The target is an N-acetyltransferase from Enterobacterales, possibly a single domain of the full protein. The site is mostly loops, with neighboring strands and a helix supplying a hydrophobic patch.

Target sequence: MKLVDSETGSQLMRRWGVDDWVDPGAEYAVWDECCVFALVQQAGFVDIHMAMDKSRHRECRRAGAEILKLVGHHRLRAVILPDRVRVCNYARRMGFGRRTTETLRTVNGRESAFFIMWREPGEYDGRSD

The binder is an antibody Fv with a heavy chain (HC) and a light chain (LC), each numbered sequentially rather than by an antibody scheme.

Starting design: VH: QVQLQESGPGLVKPSETLSLTCTVSGFKGILFSLHWVRQAPGKGLEWLGVILKSGNTYYNTPFTSRLTISVDTSKNQFSLKLSSVTAADTAVYYCARSDGLPILHWGQGTLVTVSS VL: EIVLTQSPDFQSVTPKEKVTITCRASQSVSSYLHWYQQKPDQSPKLLIKHASTLLSGIPSRFSGSGSGTDFTLTINSLEAEDAATYYCQQDKDNLFTFGQGTKLEIK

Structure prediction before any mutation:
Amino acid sequence: MKLVDSETGSQLMRRWGVDDWVDPGAEYAVWDECCVFALVQQAGFVDIHMAMDKSRHRECRRAGAEILKLVGHHRLRAVILPDRVRVCNYARRMGFGRRTTETLRTVNGRESAFFIMWREPGEYDGRSD
Amino acid sequence: QVQLQESGPGLVKPSETLSLTCTVSGFKGILFSLHWVRQAPGKGLEWLGVILKSGNTYYNTPFTSRLTISVDTSKNQFSLKLSSVTAADTAVYYCARSDGLPILHWGQGTLVTVSS
Amino acid sequence: EIVLTQSPDFQSVTPKEKVTITCRASQSVSSYLHWYQQKPDQSPKLLIKHASTLLSGIPSRFSGSGSGTDFTLTINSLEAEDAATYYCQQDKDNLFTFGQGTKLEIK
């Protein structure tokens, strides 16, 4: 897992299918040059977005386990485009809960529908040395 | 180990701005949040607000017009400014840190008295 | 705003007794409720996170339960060092709140 700057992370989000991605002030992590996570901190939880190289979907299977090593002690909200049911199935395997559809306002002011899934924190002690 | 320490003047005059600094043992980790909480003498804990690693802030509703929380990562510090203080703002002020909720690491607290 | 109301405000307790403190939220906080202990002249200390998860190093006589709006902190056999003020705190959304506190004293 490699942290990248917002320009690189935003370009990868768009390259791997989130065409309208505008940086919401996220932290970006890249797995094996095939998967990018955008982490948008809130006060009580973290929004997590994902994009992956479609040609390498099987190779990206470990990415979820690896990002959870970094952020699984946070309460996570997965925010998933409504045409990405595969991503929802992947999130379910990573411990995200029952899917709902919710309307959210994006940073560009548009309201869009998203699949929303939640994951409760793992058994971390909260250390961040 | 995470450590936090508050500093600033112990006495502030009414109508002036209360200003405190918290020195943190570094801004390591992918995500964290830095909080201010106060406690008036003999009273309970009152959450004032938070600044996130992203720089975004959330303030408790009564303080939205008077409170500013900011961070200086080059100095490993974050700060509190509370404008237009009155005697009601006399309290022990704590800085605190969360690395994945809930708030886990607390400073020792510093008493600020608002008096003429 | 989510208001947390604790009960009782104050309790004088004999050692070895069971102590129960309640916290009621004005709206559901799911399981995003935490318990802190504060001894005189000390900073608060996290005891229980996420309603029922005991922090490492906290004695097993402490336990927490509840979800939604009603939560309980239990001390099964009170020790003298447990004399303190106890606070519940919620972090469900972007605005956090504390309960008003429950002070325990030893008889």
């Amino acid at each position: 897992m490699k942290l990248v700057d917002s320009e690189t992370g935003s370009q990868l989000m768009r390259r791997w299918g989130v065409d309208d991605w505008v940086d919401p002030g996220a932290e970006y992590a890249v797995w094996d040059e095939c998967c990018v996570f955008a982490l948008v901190q809130q006060a009580g939880f973290v929004d997590i977005h994902m994009a992956m190289d479609k040609s390498r979907h099987r190779e990206c299977r470990r990415a979820g386990a690896e990002i959870l090593k970094l952020v699984g002690h946070h309460r996570l909200r997965a925010v998933i485009l409504p045409d990405r049911v595969r991503v929802c199935n992947y999130a379910r395997r990573m411990g995200f809960g029952r899917r709902t559809t919710e309307t959210l306002r994006t940073v560009n002011g548009r309201e869009s529908a998203f699949f929303i899934m939640w994951r409760e924190p793992g058994e971390y002690d909260g250390r961040s040395d | 180990q995470v450590q936090l320490q508050e500093s600033g003047p112990g006495l502030v005059k009414p109508s002036e701005t209360l200003s405190l600094t918290c020195t943190v043992s570094g801004f390591k980790g992918i995500l964290f949040s830095l909080h201010w909480v106060r406690q008036a003498p003999g009273k309970g804990l009152e959450w004032l607000g938070v600044i996130l690693k992203s720089g975004n802030t959330y303030y408790n509703t009564p303080f939205t017009s008077r409170l500013t929380i900011s961070v200086d990562t080059s100095k490993n510090q974050f700060s509190l400014k509370l404008s237009s203080v009155t005697a009601a703002d006399t309290a022990v002020y704590y800085c605190a840190r969360s690395d994945g909720l809930p708030i886990l690491h607390w400073g020792q607290g510093t008493l600020v008295t608002v008096s003429s | 705003e989510i208001v947390l109301t604790q009960s009782p405000d104050f309790q004088s307790v004999t050692p070895k007794e069971k102590v129960t403190i309640t916290c009621r939220a004005s709206q559901s906080v799911s399981s995003y409720l935490h318990w802190y202990q504060q001894k005189p002249d000390q900073s608060p200390k996290l005891l229980i996170k996420h309603a029922s998860t005991l922090l490492s190093g906290i004695p097993s006589r402490f336990s927490g339960s509840g979800s939604g709006t009603d939560f309980t902190l239990t001390i099964n056999s009170l020790e003298a060092e447990d004399a303190a003020t106890y606070y519940c705190q919620q972090d469900k959304d972007n605005l956090f709140t504390f309960g008003q506190g429950t002070k325990l004293e030893i008889k």

Every structure and binding outcome here is a computational prediction, with no experiment behind it.

Round 1 tries HC L52F in CDR-H2, where the leucine rests against target Gln41 and Gln42. The binder carrying it is predicted to underperform the baseline, meaning the best design so far. The ring adds target Ala43 and HC Leu31 reaches target Val71, but HC Lys53 loses its backbone hydrogen bond to target Gln41. These mixed changes do not clearly explain the result.

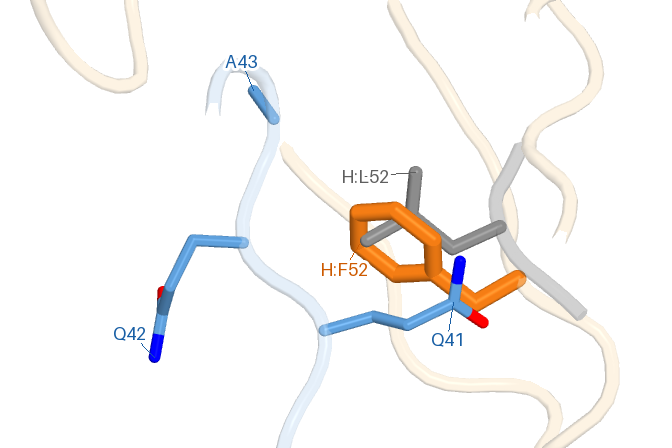
HC L52F beside target Gln41, Gln42 and Ala43, with the old side chain gray, the new one orange and target residues blue. Each close-up shows one of several predicted models, with close polar atoms joined by dashes; the text goes by what most predictions agree on, which may be fewer bonds.

Round 2 makes HC D99E in CDR-H3. The aspartate hydrogen-bonds to target Ser128 and, through its backbone, to target His73 and His74. In a word, the prediction is worse. Glutamate keeps only the His73 bond. Since the charge is unchanged, the extra length probably unsettles the fit.

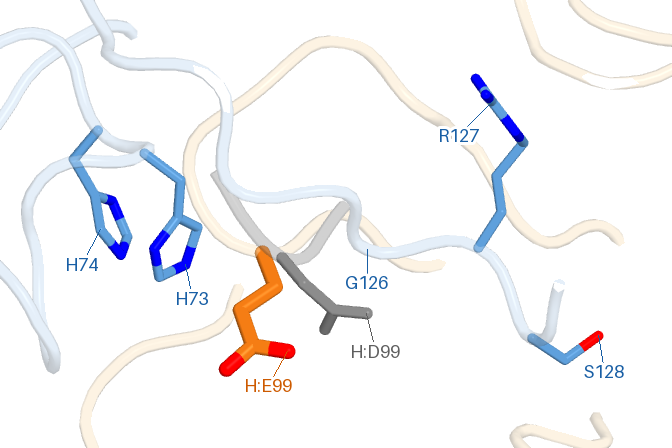
HC D99E with target His73, His74 and Ser128.

Round 3 tests LC Y32F in CDR-L1, where the tyrosine lies against target Arg75 and Glu120 and hydrogen-bonds to both. Judged against the baseline, the variant's modelled hold is looser. Phenylalanine retains only the packing against Arg75, suggesting that the missing hydroxyl ties this position to the charged pair.

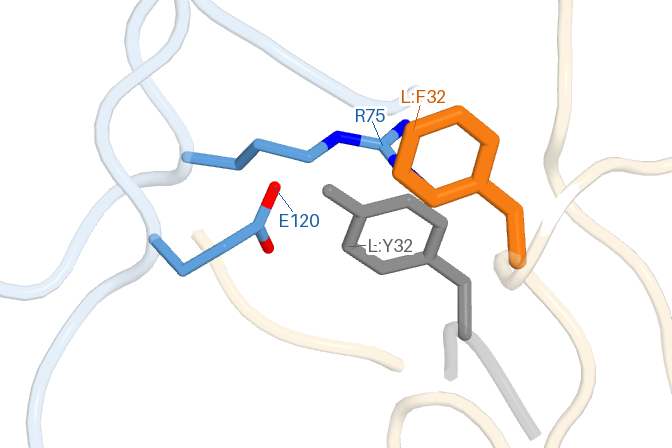
LC Y32F with target Arg75 and Glu120.

Round 4 introduces HC G100Y at a CDR-H3 glycine that only grazes target His73 and His74. My read of the prediction is a large loss in affinity. No reliable bound arrangement emerges, so there are no new contacts to interpret. The loop may need glycine's small size or backbone freedom.

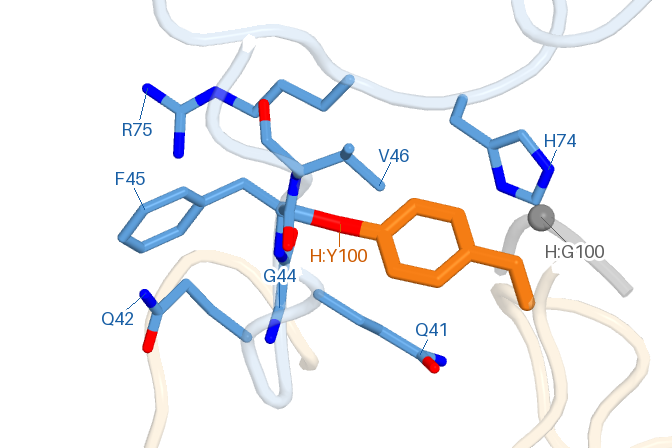
HC G100Y with target Gln41, Val46, His74 and Arg75.

Round 5 tries HC D99S, replacing the aspartate bonded to target His73, His74 and Ser128. Applied to the baseline, it is predicted to disfavor binding. Serine trades those partners for packing and a hydrogen bond with target Asp129. HC Gly100 gains a backbone bond to target His74, while HC Lys53 loses its own to target Gln41. With both a longer and a shorter residue falling behind, aspartate seems to position this loop best.

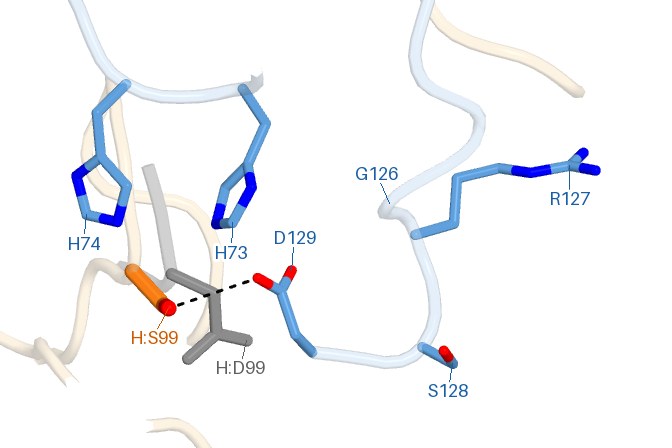
HC D99S with target His73, His74, Ser128 and Asp129.

Round 6 makes LC Y32W at the tyrosine that engages target Arg75 and Glu120. This binder is computed to underperform the baseline by a wide margin, and it cannot be placed on the target with confidence. Tryptophan is bulkier and lacks the hydroxyl, so it probably cannot reproduce tyrosine's fit.

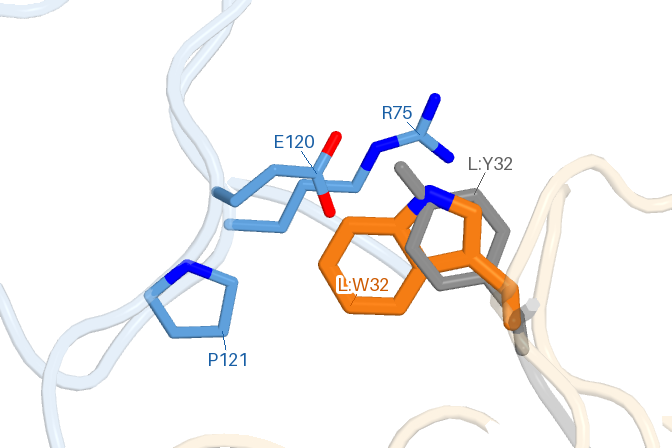
LC Y32W with target Arg75, Glu120 and Pro121.

Round 7 tests HC L31V in CDR-H1, where the leucine nestles among target Gln41, Val46 and His74. Summed up briefly, the predicted result is far worse. The complex is too uncertain to show contacts. Valine is shorter and branches nearer the backbone, so it may fail to reach into this partly hydrophobic patch.

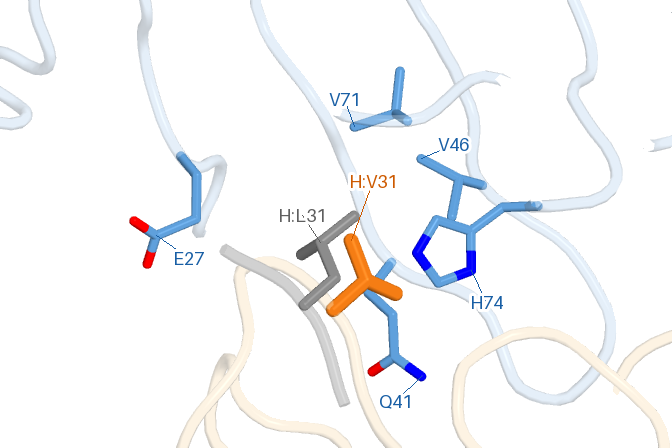
HC L31V with target Gln41, Val46, Val71 and His74.

Round 8 introduces LC D93G in CDR-L3, where the aspartate only brushes target Gly44. Against the baseline, the variant's predicted hold is firmer. The new glycine forms a backbone-to-backbone hydrogen bond with Gly44, probably because the loop can now adopt a shape that a side chain discourages. The replacement joins the baseline.

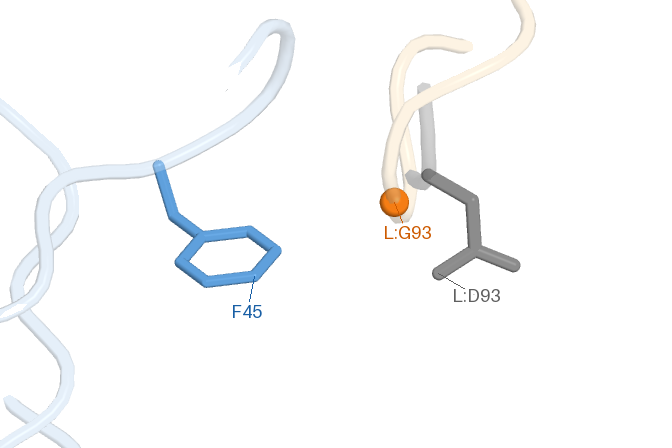
LC D93G with target Phe45.

Round 9 tries LC F96H, changing a CDR-L3 ring that lies over target Ala43 and Gly44. I read the prediction as a probable loss in affinity. Histidine hardly meets Ala43, and the bond between LC Gly93 and target Gly44 disappears. A smaller, more polar ring likely covers these small residues poorly and gives its own loop less support.

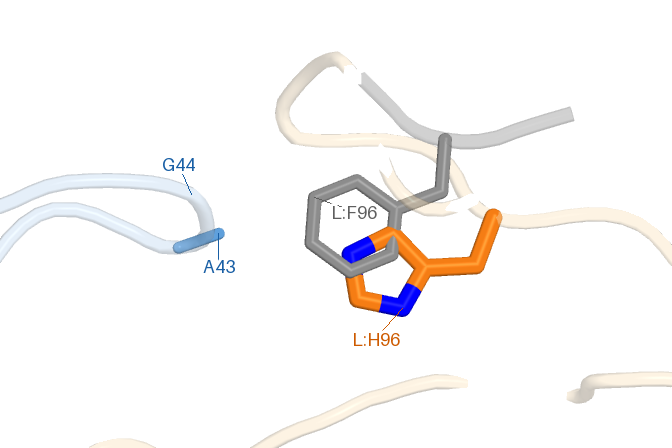
LC F96H with target Ala43 and Gly44.

Round 10 makes LC G93N at the glycine whose backbone pairs with target Gly44. On this baseline, the replacement is computed to disfavor binding. The hydrogen bond gives way to a marginal contact, much as with the original aspartate. This supports the idea that the position works best without a side chain.

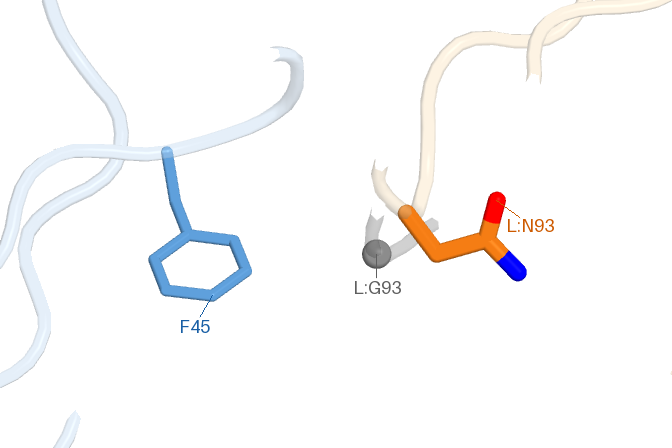
LC G93N with target Phe45.

Round 11 tests LC Y32E, putting a negative charge where tyrosine bonds to target Arg75 and Glu120. The resulting binder is predicted to fall far short of the baseline. Glutamate lies against Arg75 and forms a salt bridge with it, but also sits close to the negative Glu120. Repulsion and the loss of the ring probably outweigh the new attraction.

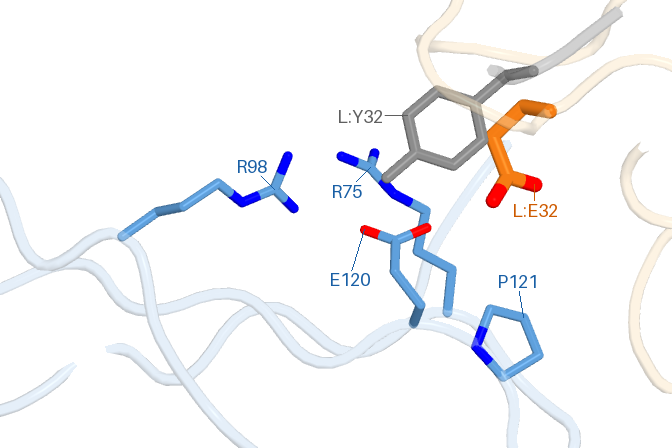
LC Y32E with target Arg75, Arg98, Glu120 and Pro121.

Round 12 introduces HC L101P in CDR-H3, where the leucine leans on target Gly44. The one-word prediction is better. Proline makes only a glancing contact with target His73. Elsewhere, HC Leu31 gains target Val71 and HC Ile30 loses target Leu70. The contacts do not account for the gain, though proline may stiffen the loop in a useful shape. The baseline now carries LC D93G + HC L101P.

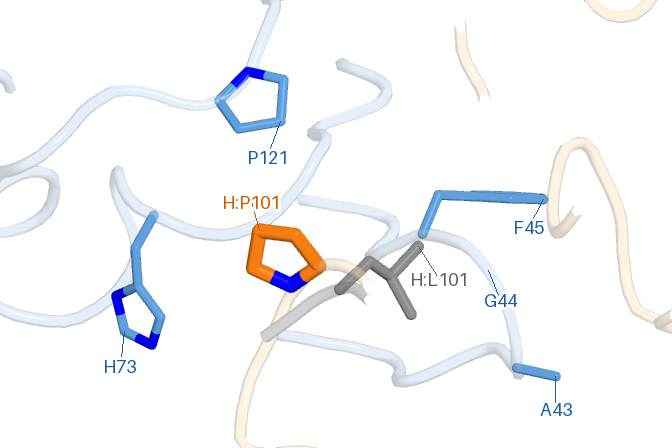
HC L101P with target Ala43, Gly44, Phe45 and His73.

Round 13 tries LC N94D in CDR-L3. The asparagine hydrogen-bonds to target Gln42 and to the backbone of target Ala43, against which it also rests. Compared with the baseline, the modelled grip is looser. Aspartate only skims Ala43, and LC Gly93 loses its bond to target Gly44, although HC Ile30 regains target Leu70. The likely cause is that asparagine's amide can donate hydrogen bonds and aspartate's carboxylate cannot.

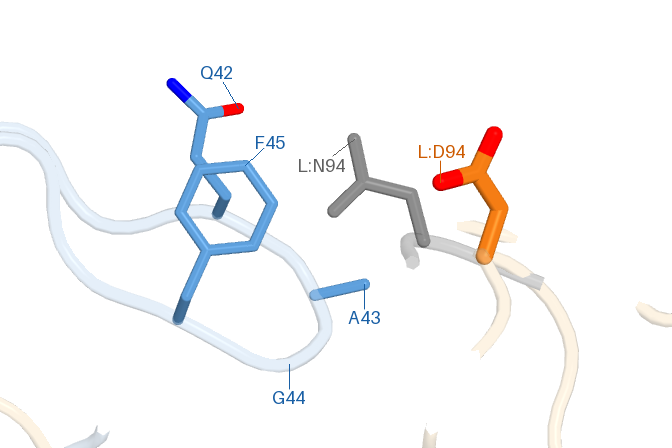
LC N94D with target Gln42, Ala43 and Gly44.

Round 14 makes LC D91Y at a CDR-L3 aspartate in faint contact with target Gly44. My reading is a probable drop in predicted affinity. Tyrosine approaches target Gly44, Arg75 and Pro121 without settling against any of them, so it seems to add bulk with no useful interaction in return.

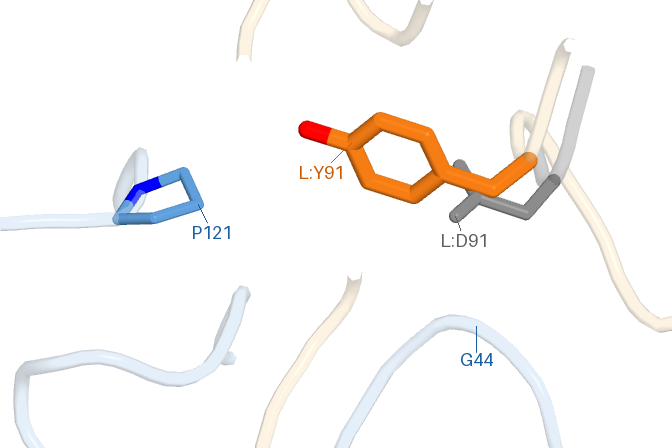
LC D91Y with target Gly44 and Pro121.

Round 15 tests HC L52W at the leucine lying against target Gln41 and Gln42. Applied to the baseline, it is predicted to disfavor binding strongly. Tryptophan touches the same two residues, but HC Lys53 loses both a salt bridge with target Glu27 and its backbone bond to target Gln41. The large double ring may push its neighbor out of place.

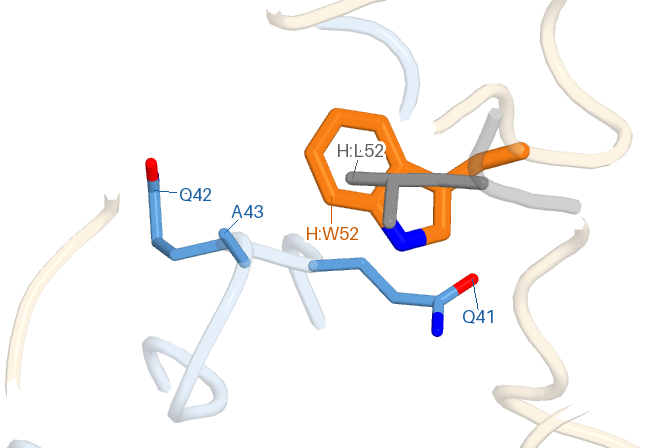
HC L52W with target Gln41, Gln42 and Ala43.

Round 16 introduces HC S33N in CDR-H1, where the serine scarcely reaches target Gln41. The binder carrying it is expected to underperform the baseline. Asparagine hydrogen-bonds to target Gln41 and the backbone of target Ala43, yet HC Leu31 loses its packing against target Leu39 and Val71. The added polar bonds apparently do not repay the lost hydrophobic contact.

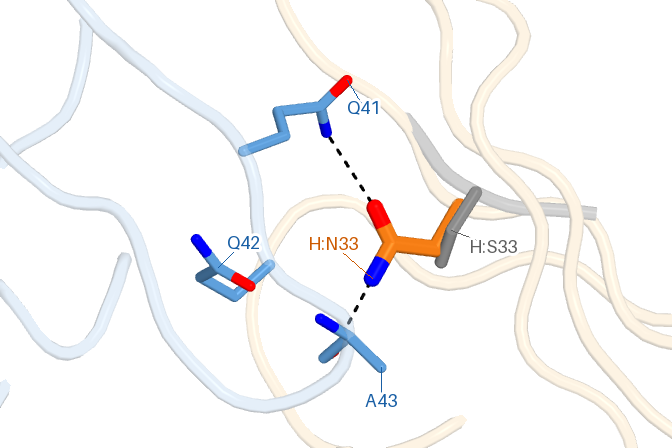
HC S33N with target Gln41, Gln42 and Ala43.

Round 17 tries HC L52F on the current baseline, where the leucine still rests against target Gln41 and Gln42. In a word, the prediction is better, and the replacement is kept. As in round 1, the ring adds target Ala43 and HC Lys53 loses its backbone bond to target Gln41. This time, however, HC Ile30 picks up target Leu70, HC Leu31 forms a backbone bond to target Glu27, and HC Ser54 meets target Gly25. The salt bridge that tryptophan broke also survives. The two intervening replacements may have shifted how the antibody sits so that the ring now fits, though neither can be credited alone.

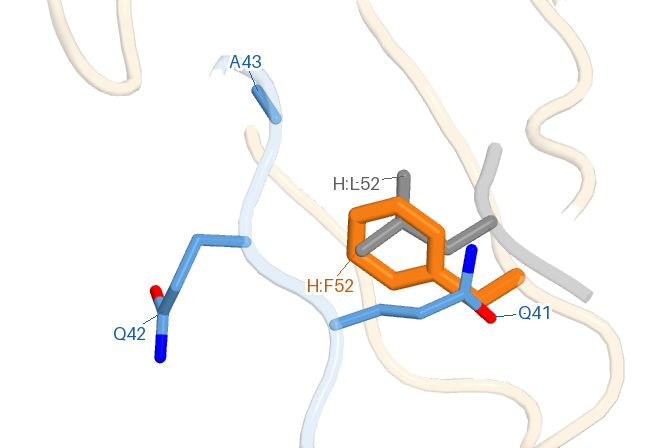
HC L52F with target Gln41, Gln42 and Ala43.

The best design overall carries LC D93G + HC L101P + HC L52F. It is predicted to bind far better than the starting design, and its interface is modelled with confidence.

Final design: VH: QVQLQESGPGLVKPSETLSLTCTVSGFKGILFSLHWVRQAPGKGLEWLGVIFKSGNTYYNTPFTSRLTISVDTSKNQFSLKLSSVTAADTAVYYCARSDGPPILHWGQGTLVTVSS VL: EIVLTQSPDFQSVTPKEKVTITCRASQSVSSYLHWYQQKPDQSPKLLIKHASTLLSGIPSRFSGSGSGTDFTLTINSLEAEDAATYYCQQDKGNLFTFGQGTKLEIK

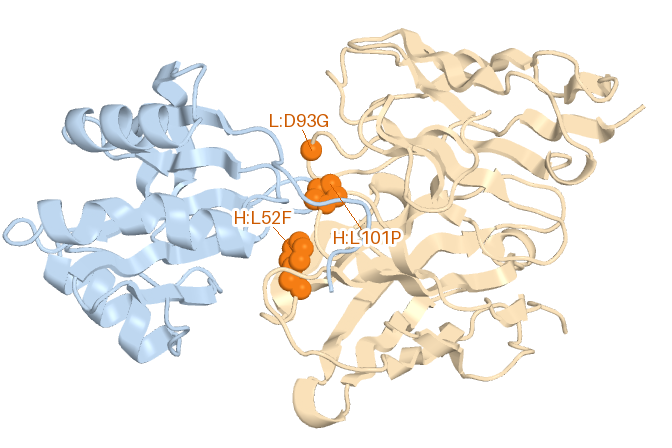
The whole final complex, with the target pale blue, the binder pale orange and the side chains that differ from the start as orange spheres.

The predictions favor a binder that surrounds the target's Gln41 to Gly44 stretch with both chains. On the light chain, that means glycine at LC 93 for backbone pairing, a hydrogen-bond-donating asparagine at LC 94 and phenylalanine at LC 96. On the heavy chain, it means leucine at HC 31, long enough to reach target Leu39, Val46 and Val71, and lysine at HC 53 paired with target Glu27. Phenylalanine is favored at HC 52 once the other two replacements are present, so a rejected replacement can deserve another test when its surroundings change.

Beside that core, the predictions favor tyrosine at LC 32 to engage both target Arg75 and Glu120, and aspartate, glycine and proline at HC 99 to 101, next to target His73. The largest predicted losses come from bulky rings (tryptophan at HC 52 or LC 32, tyrosine at HC 100), from shortening HC Leu31, and from placing a negative charge near target Glu120. The predictions also discourage bulk that finds no partner, as at LC 91, and new hydrogen bonds that come at the cost of hydrophobic packing, as at HC 33.